# A minibinder against METTL21C

The target is the protein-lysine methyltransferase METTL21C from Percomorphaceae.

Target sequence: MERLSTVSQHVQQKHHGKKKEVDDKQDKKLPVEQGTTDEALRDQKVMEGEALERRNIWEPSVYYALGKESFYIAGHDISIRESMDTYGALIWPGAIALSQFLENNQQQVNLMDKSVLEIGAGTGLLSIVASLLGAWVTATDLPDILSNLTFNLLRNTKGRSRYTPQVAALTWAQNLKRDFPYPSYDYVLAADVVYPHGCLEELLETMRHFCQPGSRTTVLWANKIRFQSDLRFAEFFKSSFNTTLLIELPQQEVRIYKATAKE

Starting binder: MADLTPEQRAQLRRLRREAVFLMIVLRDLRAEARRRGGSDEDLEAIQELFRLVDQVFRIPPDQIPEIDRVADRALREIRDFEARQ

Predicted starting complex, target first:
């Protein structure tokens, strides 16, 4: 659908490091200082520290190269390409845990012929699994994530899934009524979307858009719990929806919540 | 040494993936601190946390217990910093 446009924009953003909104490009472009010999030696030490910072901010670390991960879930071998060029296009523990939960609990959560939206789909692992379990999946993320997401979805579902999964841009809290005017999905999936970032309120607003009063939508939220703000978000989530803790995996420190709209 | 067992390689990948996640968290914390006019002290603390997390990638891959300890320490220190915000 938006394939050609999304791919072109994604490539341009990666090329200049002017990707996603969180990349300010304020981490300078080698702002070269002309210096004395002493300044050059000090700059070498600073450059070593700055090289580490640049790796962490806008260039993937050479210590963690782009990789492929393989899974056997929902009766299929799944191969995921990870991307370090953009935020969060890695496989995270909440996505793995929820994928395994869905595979192993199909009688409790039956995805066959259901409409499913994923927010923050990342690499697409969870959307792939939902699609292989028979759901009509729309996987969403930021525009610069969509190229790798589409690649992983199509590679793992073509010829295997009951419905062709869809991919769409969704920036939390932005243009929800315009872009998703009929938000009535059977399930909304969210994995690893909660951590200390400046968009937690927007995330909750997005979940409310898809799980409004009177909606029959079920939200499934899986996350590794690391920070106090994760626990605070869970309290806001519980106050916004009728919630049930479906599973807690202490060794992985992952929780899976089920939520429905309050009456 | 590069001859890790499959189980050790999987553990190393998990530890390094978590470290990348912590780098993402630190980037977001720094962006928020800059947006709110945070103190030079906070920005310097975040820089030191970046250096701590980066050690996960610098320790030789056959020293998985040390990598694990550094990753745990990094998480604890970032958690403590976040709690003070």
């Amino acid at each position: 659908m938006e394939r050609l446009s999304t791919v072109s924009q994604h490539v341009q953003q990666k090329h200049h490091g002017k990707k996603k909104e969180v990349d300010d490009k304020q981490d300078k472009k080698l702002p070269v200082e002309q210096g004395t010999t002493d300044e050059a030696l000090r700059d070498q030490k600073v450059m070593e520290g700055e090289a580490l910072e640049r790796r962490n901010i806008w260039e993937p670390s050479v210590y963690y190269a782009l990789g492929k991960e393989s899974f056997y879930i929902a009766g299929h071998d799944i191969s995921i390409r990870e991307s370090m060029d953009t935020y969060g296009a890695l496989i995270w523990p909440g996505a793995i845990a929820l994928s395994q939960f869905l595979e192993n609990n199909q009688q409790q959560v039956n995805l066959m012929d259901k409409s499913v939206l994923e927010i923050g789909a990342g690499t697409g692992l969870l959307s792939i699994v939902a699609s292989l379990l028979g759901a009509w999946v729309t996987a969403t993320d930021l525009p610069d994530i969509l190229s790798n997401l589409t690649f992983n979805l199509l590679r793992n579902t073509k010829g295997r899934s009951r419905y062709t999964p869809q991919v769409a841009a969704l920036t939390w809290a932005q243009n929800l009524k315009r872009d998703f005017p009929y938000p009535s999905y059977d399930y909304v999936l969210a994995a690893d979307v909660v951590y200390p970032h400046g968009c937690l309120e927007e995330l909750l607003e997005t979940m409310r858009h898809f799980c409004q009063p009177g909606s029959r939508t079920t939200v499934l939220w899986a996350n590794k719990i690391r920070f106090q703000s994760d626990l605070r978000f869970a309290e806001f989530f519980k106050s916004s929806f009728n919630t049930t803790l479906l599973i807690e995996l202490p060794q992985q420190e992952v929780r899976i919540y089920k939520a429905t709209a309050k009456e | 040494m590069a001859d890790l067992t499959p189980e050790q390689r999987a553990q190393l990948r998990r530890l390094r993936r978590e470290a990348v996640f912590l780098m993402i968290v630190l980037r977001d914390l720094r962006a928020e601190a800059r947006r709110r006019g945070g103190s030079d002290e906070d920005l310097e603390a975040i820089q030191e946390l970046f250096r701590l997390v980066d050690q996960v990638f610098r320790i030789p891959p056959d020293q998985i217990p040390e990598i694990d300890r550094v990753a745990d320490r990094a998480l604890r220190e970032i958690r403590d910093f976040e709690a003070r915000q």

All structures and binding outcomes here are computed predictions, and none has been measured in an assay.

## Charged side chains of helix 1

In simulations of the complex, the first candidate, R27G, is predicted to bind about as favorably as the starting design. The binder's Arg27 hydrogen-bonds to the target's Tyr87 and rests against it, whereas glycine makes no lasting contact. The pose shifts, and the interaction appears dispensable, so the start remains the current lead.

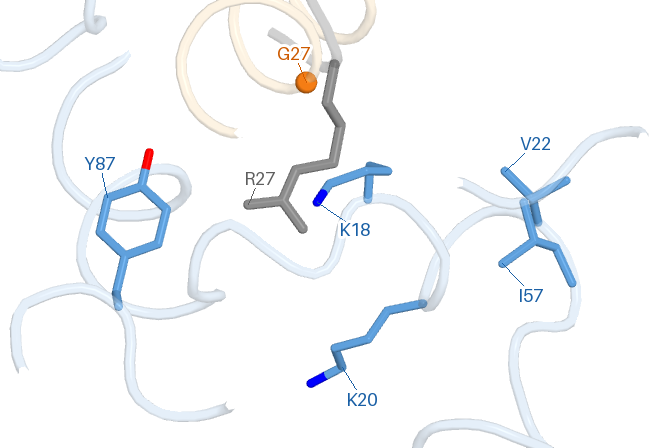
R27G near the target's Tyr87, with the old side chain gray, the new one orange and target residues blue. Only one of the repeated predictions is pictured each time, with dashes for its possible hydrogen bonds; the text follows the consensus of the predictions, so the two can differ.

With E18W/R79Y, the binder is expected to bind far less avidly. Its Glu18 forms salt bridges with the target's Lys224 and Arg226, while its Arg79, on helix 3, hydrogen-bonds to the Arg226 backbone and lies against Phe227. The candidate cannot be placed reliably and is dropped. Losing charge complementarity is a plausible cause, but neither mutation can be blamed individually.

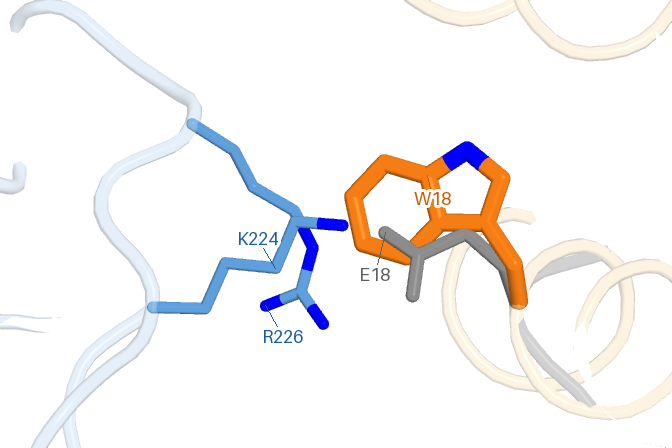
E18W, overlaid on the earlier pose, beside the target's Lys224 and Arg226.

R17Y is predicted to loosen the binder's grip and is not kept. Arg17 pairs with the target's Glu69 and Glu82, hydrogen-bonds to the Ile91 backbone, and touches Ile91 and Trp92. In a shifted pose, tyrosine hydrogen-bonds to Glu82 and packs against it and Leu90. A neutral ring cannot form the two salt bridges, which probably explains the decline.

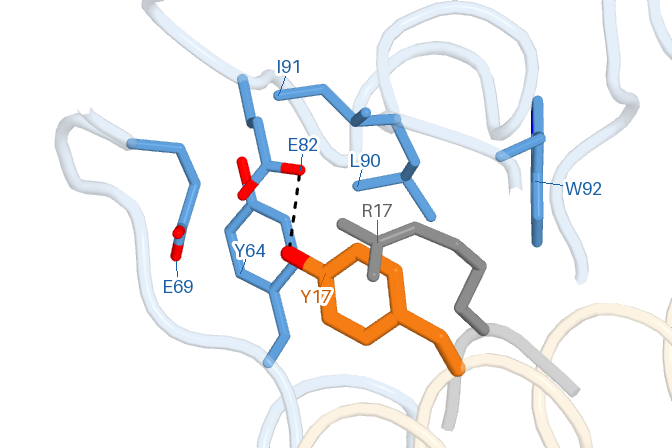
R17Y among the target's Glu69, Glu82, Leu90, Ile91 and Trp92.

The computed effect of D28Q/R58I is negligible, and the lead stands. Gln28 meets the target's His197 just as aspartate does. On helix 2, Arg58 leans on the target's Tyr63, while isoleucine only grazes Ser61 as the binder moves. Neither replacement finds much new surface.

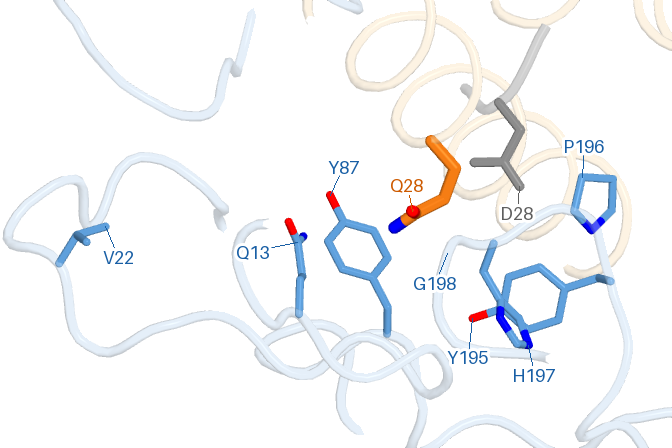
D28Q beside the target's Pro196, His197 and Gly198.

## Around the target's Pro60 and Tyr87

The R27W/I78L candidate is modelled to bind about as favorably as the current lead. In an altered pose, Trp27 gives up arginine's hydrogen bond but covers the target's Pro60 as well as Tyr87. Leu78, on helix 3, keeps isoleucine's contact with the target's Phe227, as expected of a conservative swap. Neither is retained.

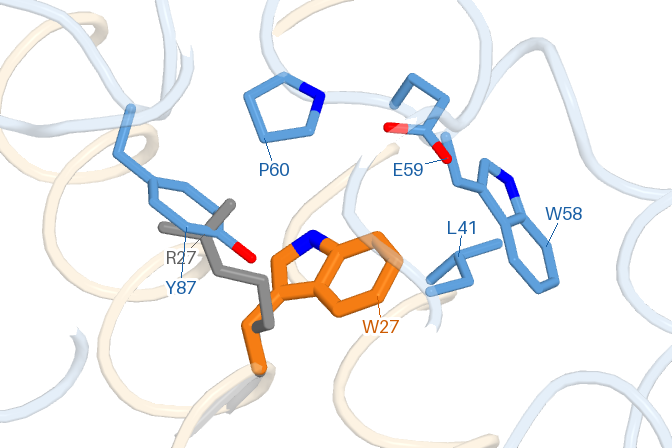
R27W near the target's Pro60 and Tyr87, with the old binder overlaid on the new pose.

With M23F, the binder is expected to bind much as before. Met23, on helix 1, has no stable partner, whereas phenylalanine reaches the target's Pro60 and Val62. The pose changes too, bringing the binder's Phe50 onto Trp58 and its Asp54 into a hydrogen bond with Ser61. These additions do not explain the flat outcome, and the lead is unchanged.

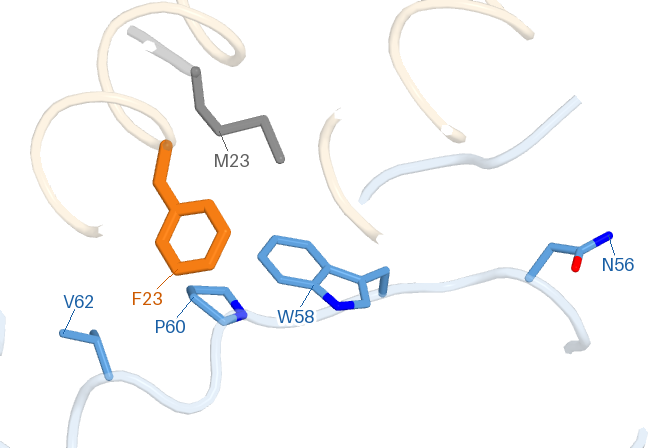
M23F beside the target's Trp58, Pro60 and Val62.

Put simply, R27K leaves predicted binding about where it is, and is set aside. As the binder shifts, lysine leaves Tyr87 for a salt bridge with the target's Glu2 and contact with Leu4. Such different residues fare alike at position 27 that it seems to contribute little.

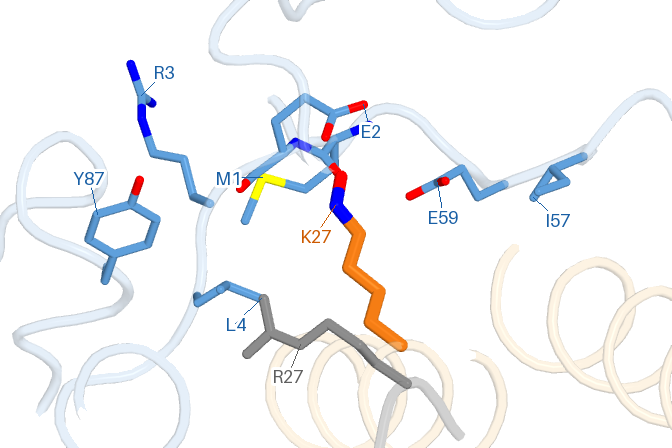
R27K with the target's Glu2, Leu4 and Tyr87.

## The acidic patch and the His197 loop

The modelled effect of R17Q is a large loss of binding, and the candidate is discarded. In a shifted pose, glutamine holds only a hydrogen bond to the target's Glu82, without arginine's salt bridges, backbone bond or packing. Both neutral replacements suffer, suggesting that charge matters here. Tyrosine may suffer less because it preserves some packing.

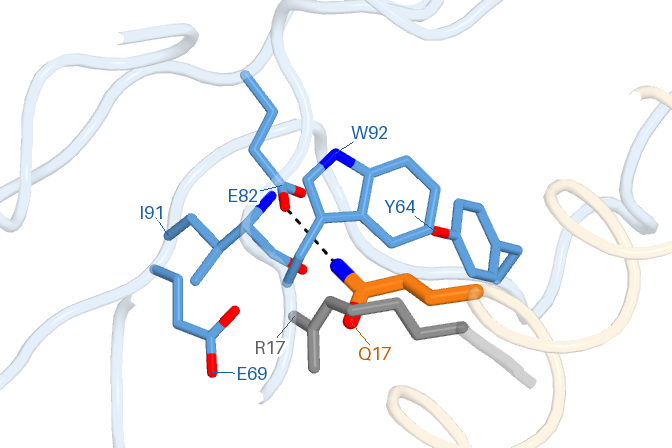
R17Q facing the target's Glu69, Glu82, Ile91 and Trp92.

In simulations, D28Y is predicted to bind more favorably and becomes the current lead. Aspartate touches only the target's His197, but tyrosine spreads across Pro196, His197 and Gly198. The gain comes despite a shift that costs Arg17 its backbone hydrogen bond and the binder's Ile24 its contacts with Trp92 and Tyr195. Since the glutamine candidate, also neutral here, showed no gain, the broad ring probably matters more than removing the charge.

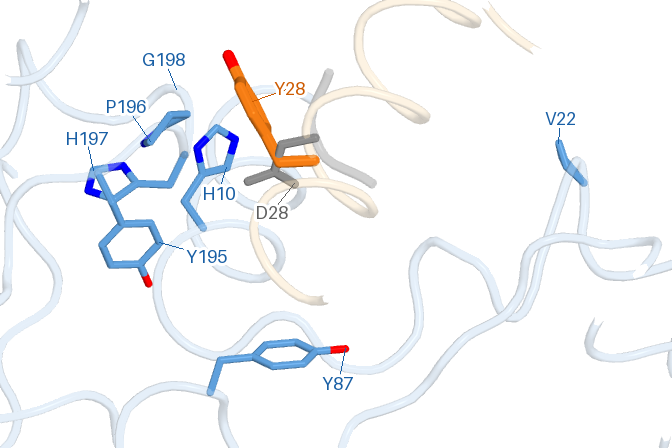
D28Y against the target's Pro196, His197 and Gly198.

## Helix 2 and the flanks of helix 1

With F50E, the binder is expected to hold on about as avidly as the new lead, which stays. Phe50, on helix 2, now rests against the target's Trp58, while glutamate finds no steady partner and the pose adjusts. That aromatic contact seems to be worth little.

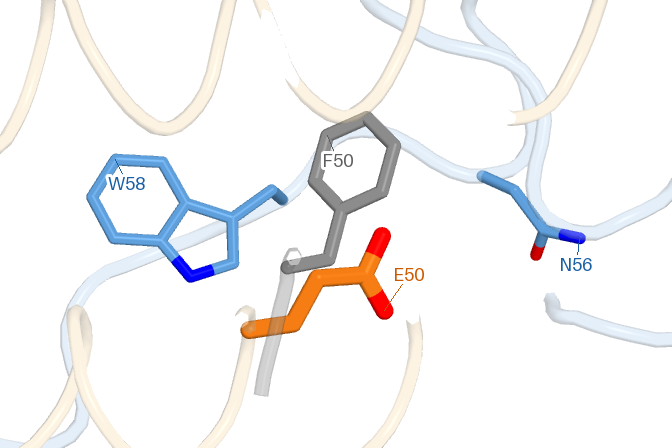
F50E near the target's Asn56 and Trp58.

Likewise, A31R/F50E is predicted to stick about as tightly, and is not adopted. Ala31, on helix 1, makes no lasting contact, and arginine merely brushes the target's Glu39 in a shifted pose, forming no salt bridge. Glu50 again gives up Trp58.

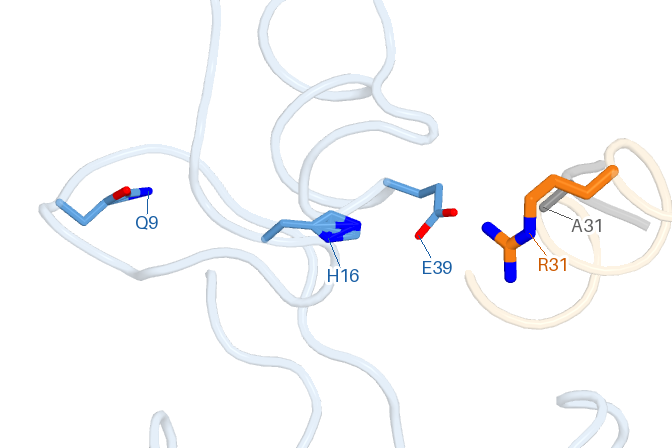
A31R with the target's Gln9, His16 and Glu39.

The computed effect of R16Y/I24M is stronger binding, and this candidate takes the lead, carrying D28Y with it. Arg16, which touches the target's Tyr64 in the starting design, has no steady partner by this stage. Tyrosine hydrogen-bonds to Ser61 and packs against Ser61, Val62, Ala65 and Leu66, a largely nonpolar surface that suits a ring. Position 24 trades the target's Tyr87 for Gln9, and the shifted binder lays its own Met1 on Pro60, Ser61 and Tyr64. Tyr16 is the tempting explanation, but neither mutation is tested alone.

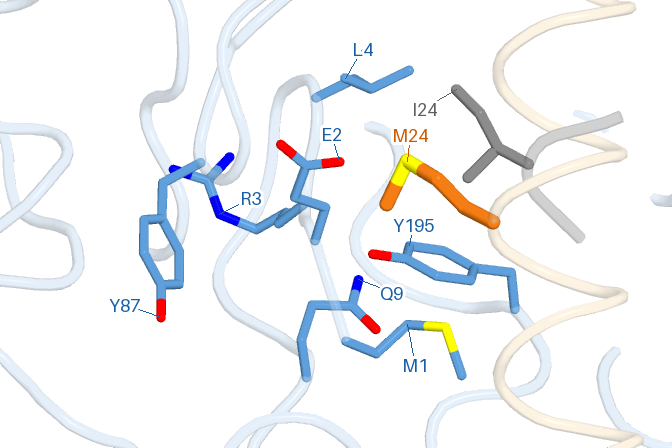
I24M with the target's Gln9, Tyr87 and Tyr195.

Simulated on this background, F50E is predicted to bind about as favorably as the current lead and is again left out. Phe50 now only skims the target's Leu52, so glutamate, with no steady contact, has little to lose. The pose shifts, and the binder's Asp54 loses a salt bridge to Arg55 while its Arg13 gains contact with Ala65.

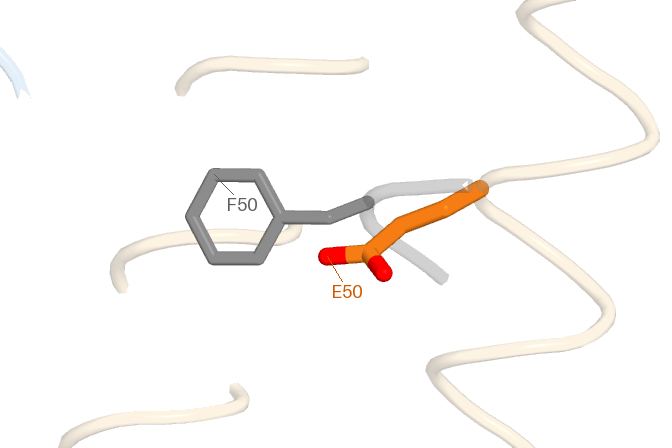
F50E, with no target residue close enough to be drawn.

With V20I, the binder is expected to bind just as before, so valine stays. Val20, on helix 1, packs against the target's Trp58 and Leu90, and isoleucine keeps both and adds Tyr87. The site apparently accommodates an extra carbon without rewarding it.

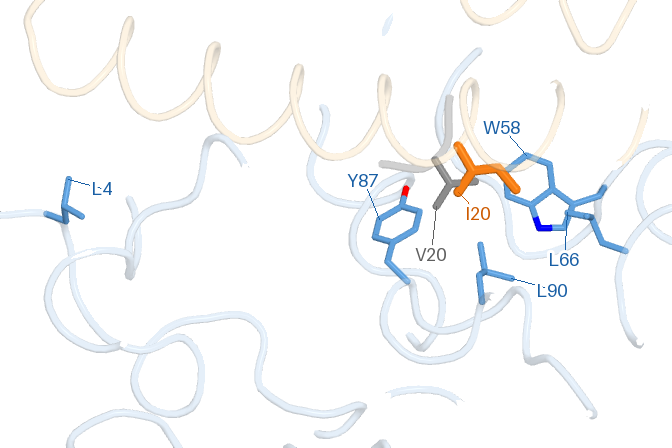
V20I among the target's Trp58, Tyr87 and Leu90.

Put simply, R27G makes no real difference to predicted binding on this background, and is not kept. Arg27 now lies against the target's Glu53, a contact glycine loses as the pose shifts. Even with a different neighbor, this side chain appears optional.

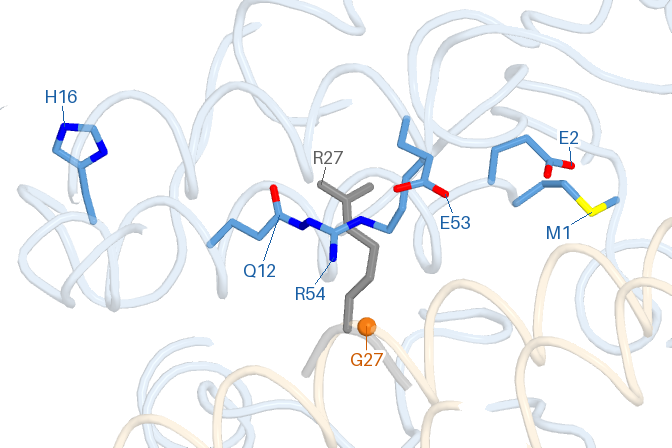
R27G near the target's Glu53 and Arg54.

## The whole interface

The best design overall carries R16Y/I24M/D28Y. It is predicted to bind far better than the start, with a confidently modelled interface.

Final binder: MADLTPEQRAQLRRLYREAVFLMMVLRYLRAEARRRGGSDEDLEAIQELFRLVDQVFRIPPDQIPEIDRVADRALREIRDFEARQ

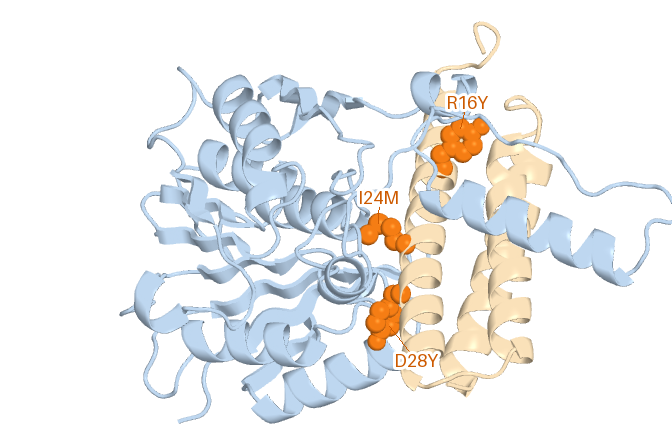
The final complex, with the target pale blue, the binder pale orange and the mutated side chains as orange spheres.

The predictions favor arginine at binder position 17, bridging the target's Glu69 and Glu82, and tyrosine at 28, covering Pro196 to Gly198. They also favor Tyr16, against the target's Ser61 to Leu66 stretch, together with Met24. Glu18 and Arg79 are best preserved beside the target's Arg226, although their evidence is joint.

The binder's Phe21, Val25, Leu75 and Ile78 supply hydrophobic packing around the target's Phe227, and its Glu82 pairs with Arg232. Of these, only position 78 is varied, and it tolerates leucine. Valine or isoleucine serves at 20, while the changes tried at 23, 27, 31, 50 and 58 matter little.

The models argue against neutral replacements for Arg17, and against putting aromatics at 18 and 79 together. They also caution against trusting an added contact for its own sake, since several bring no predicted gain.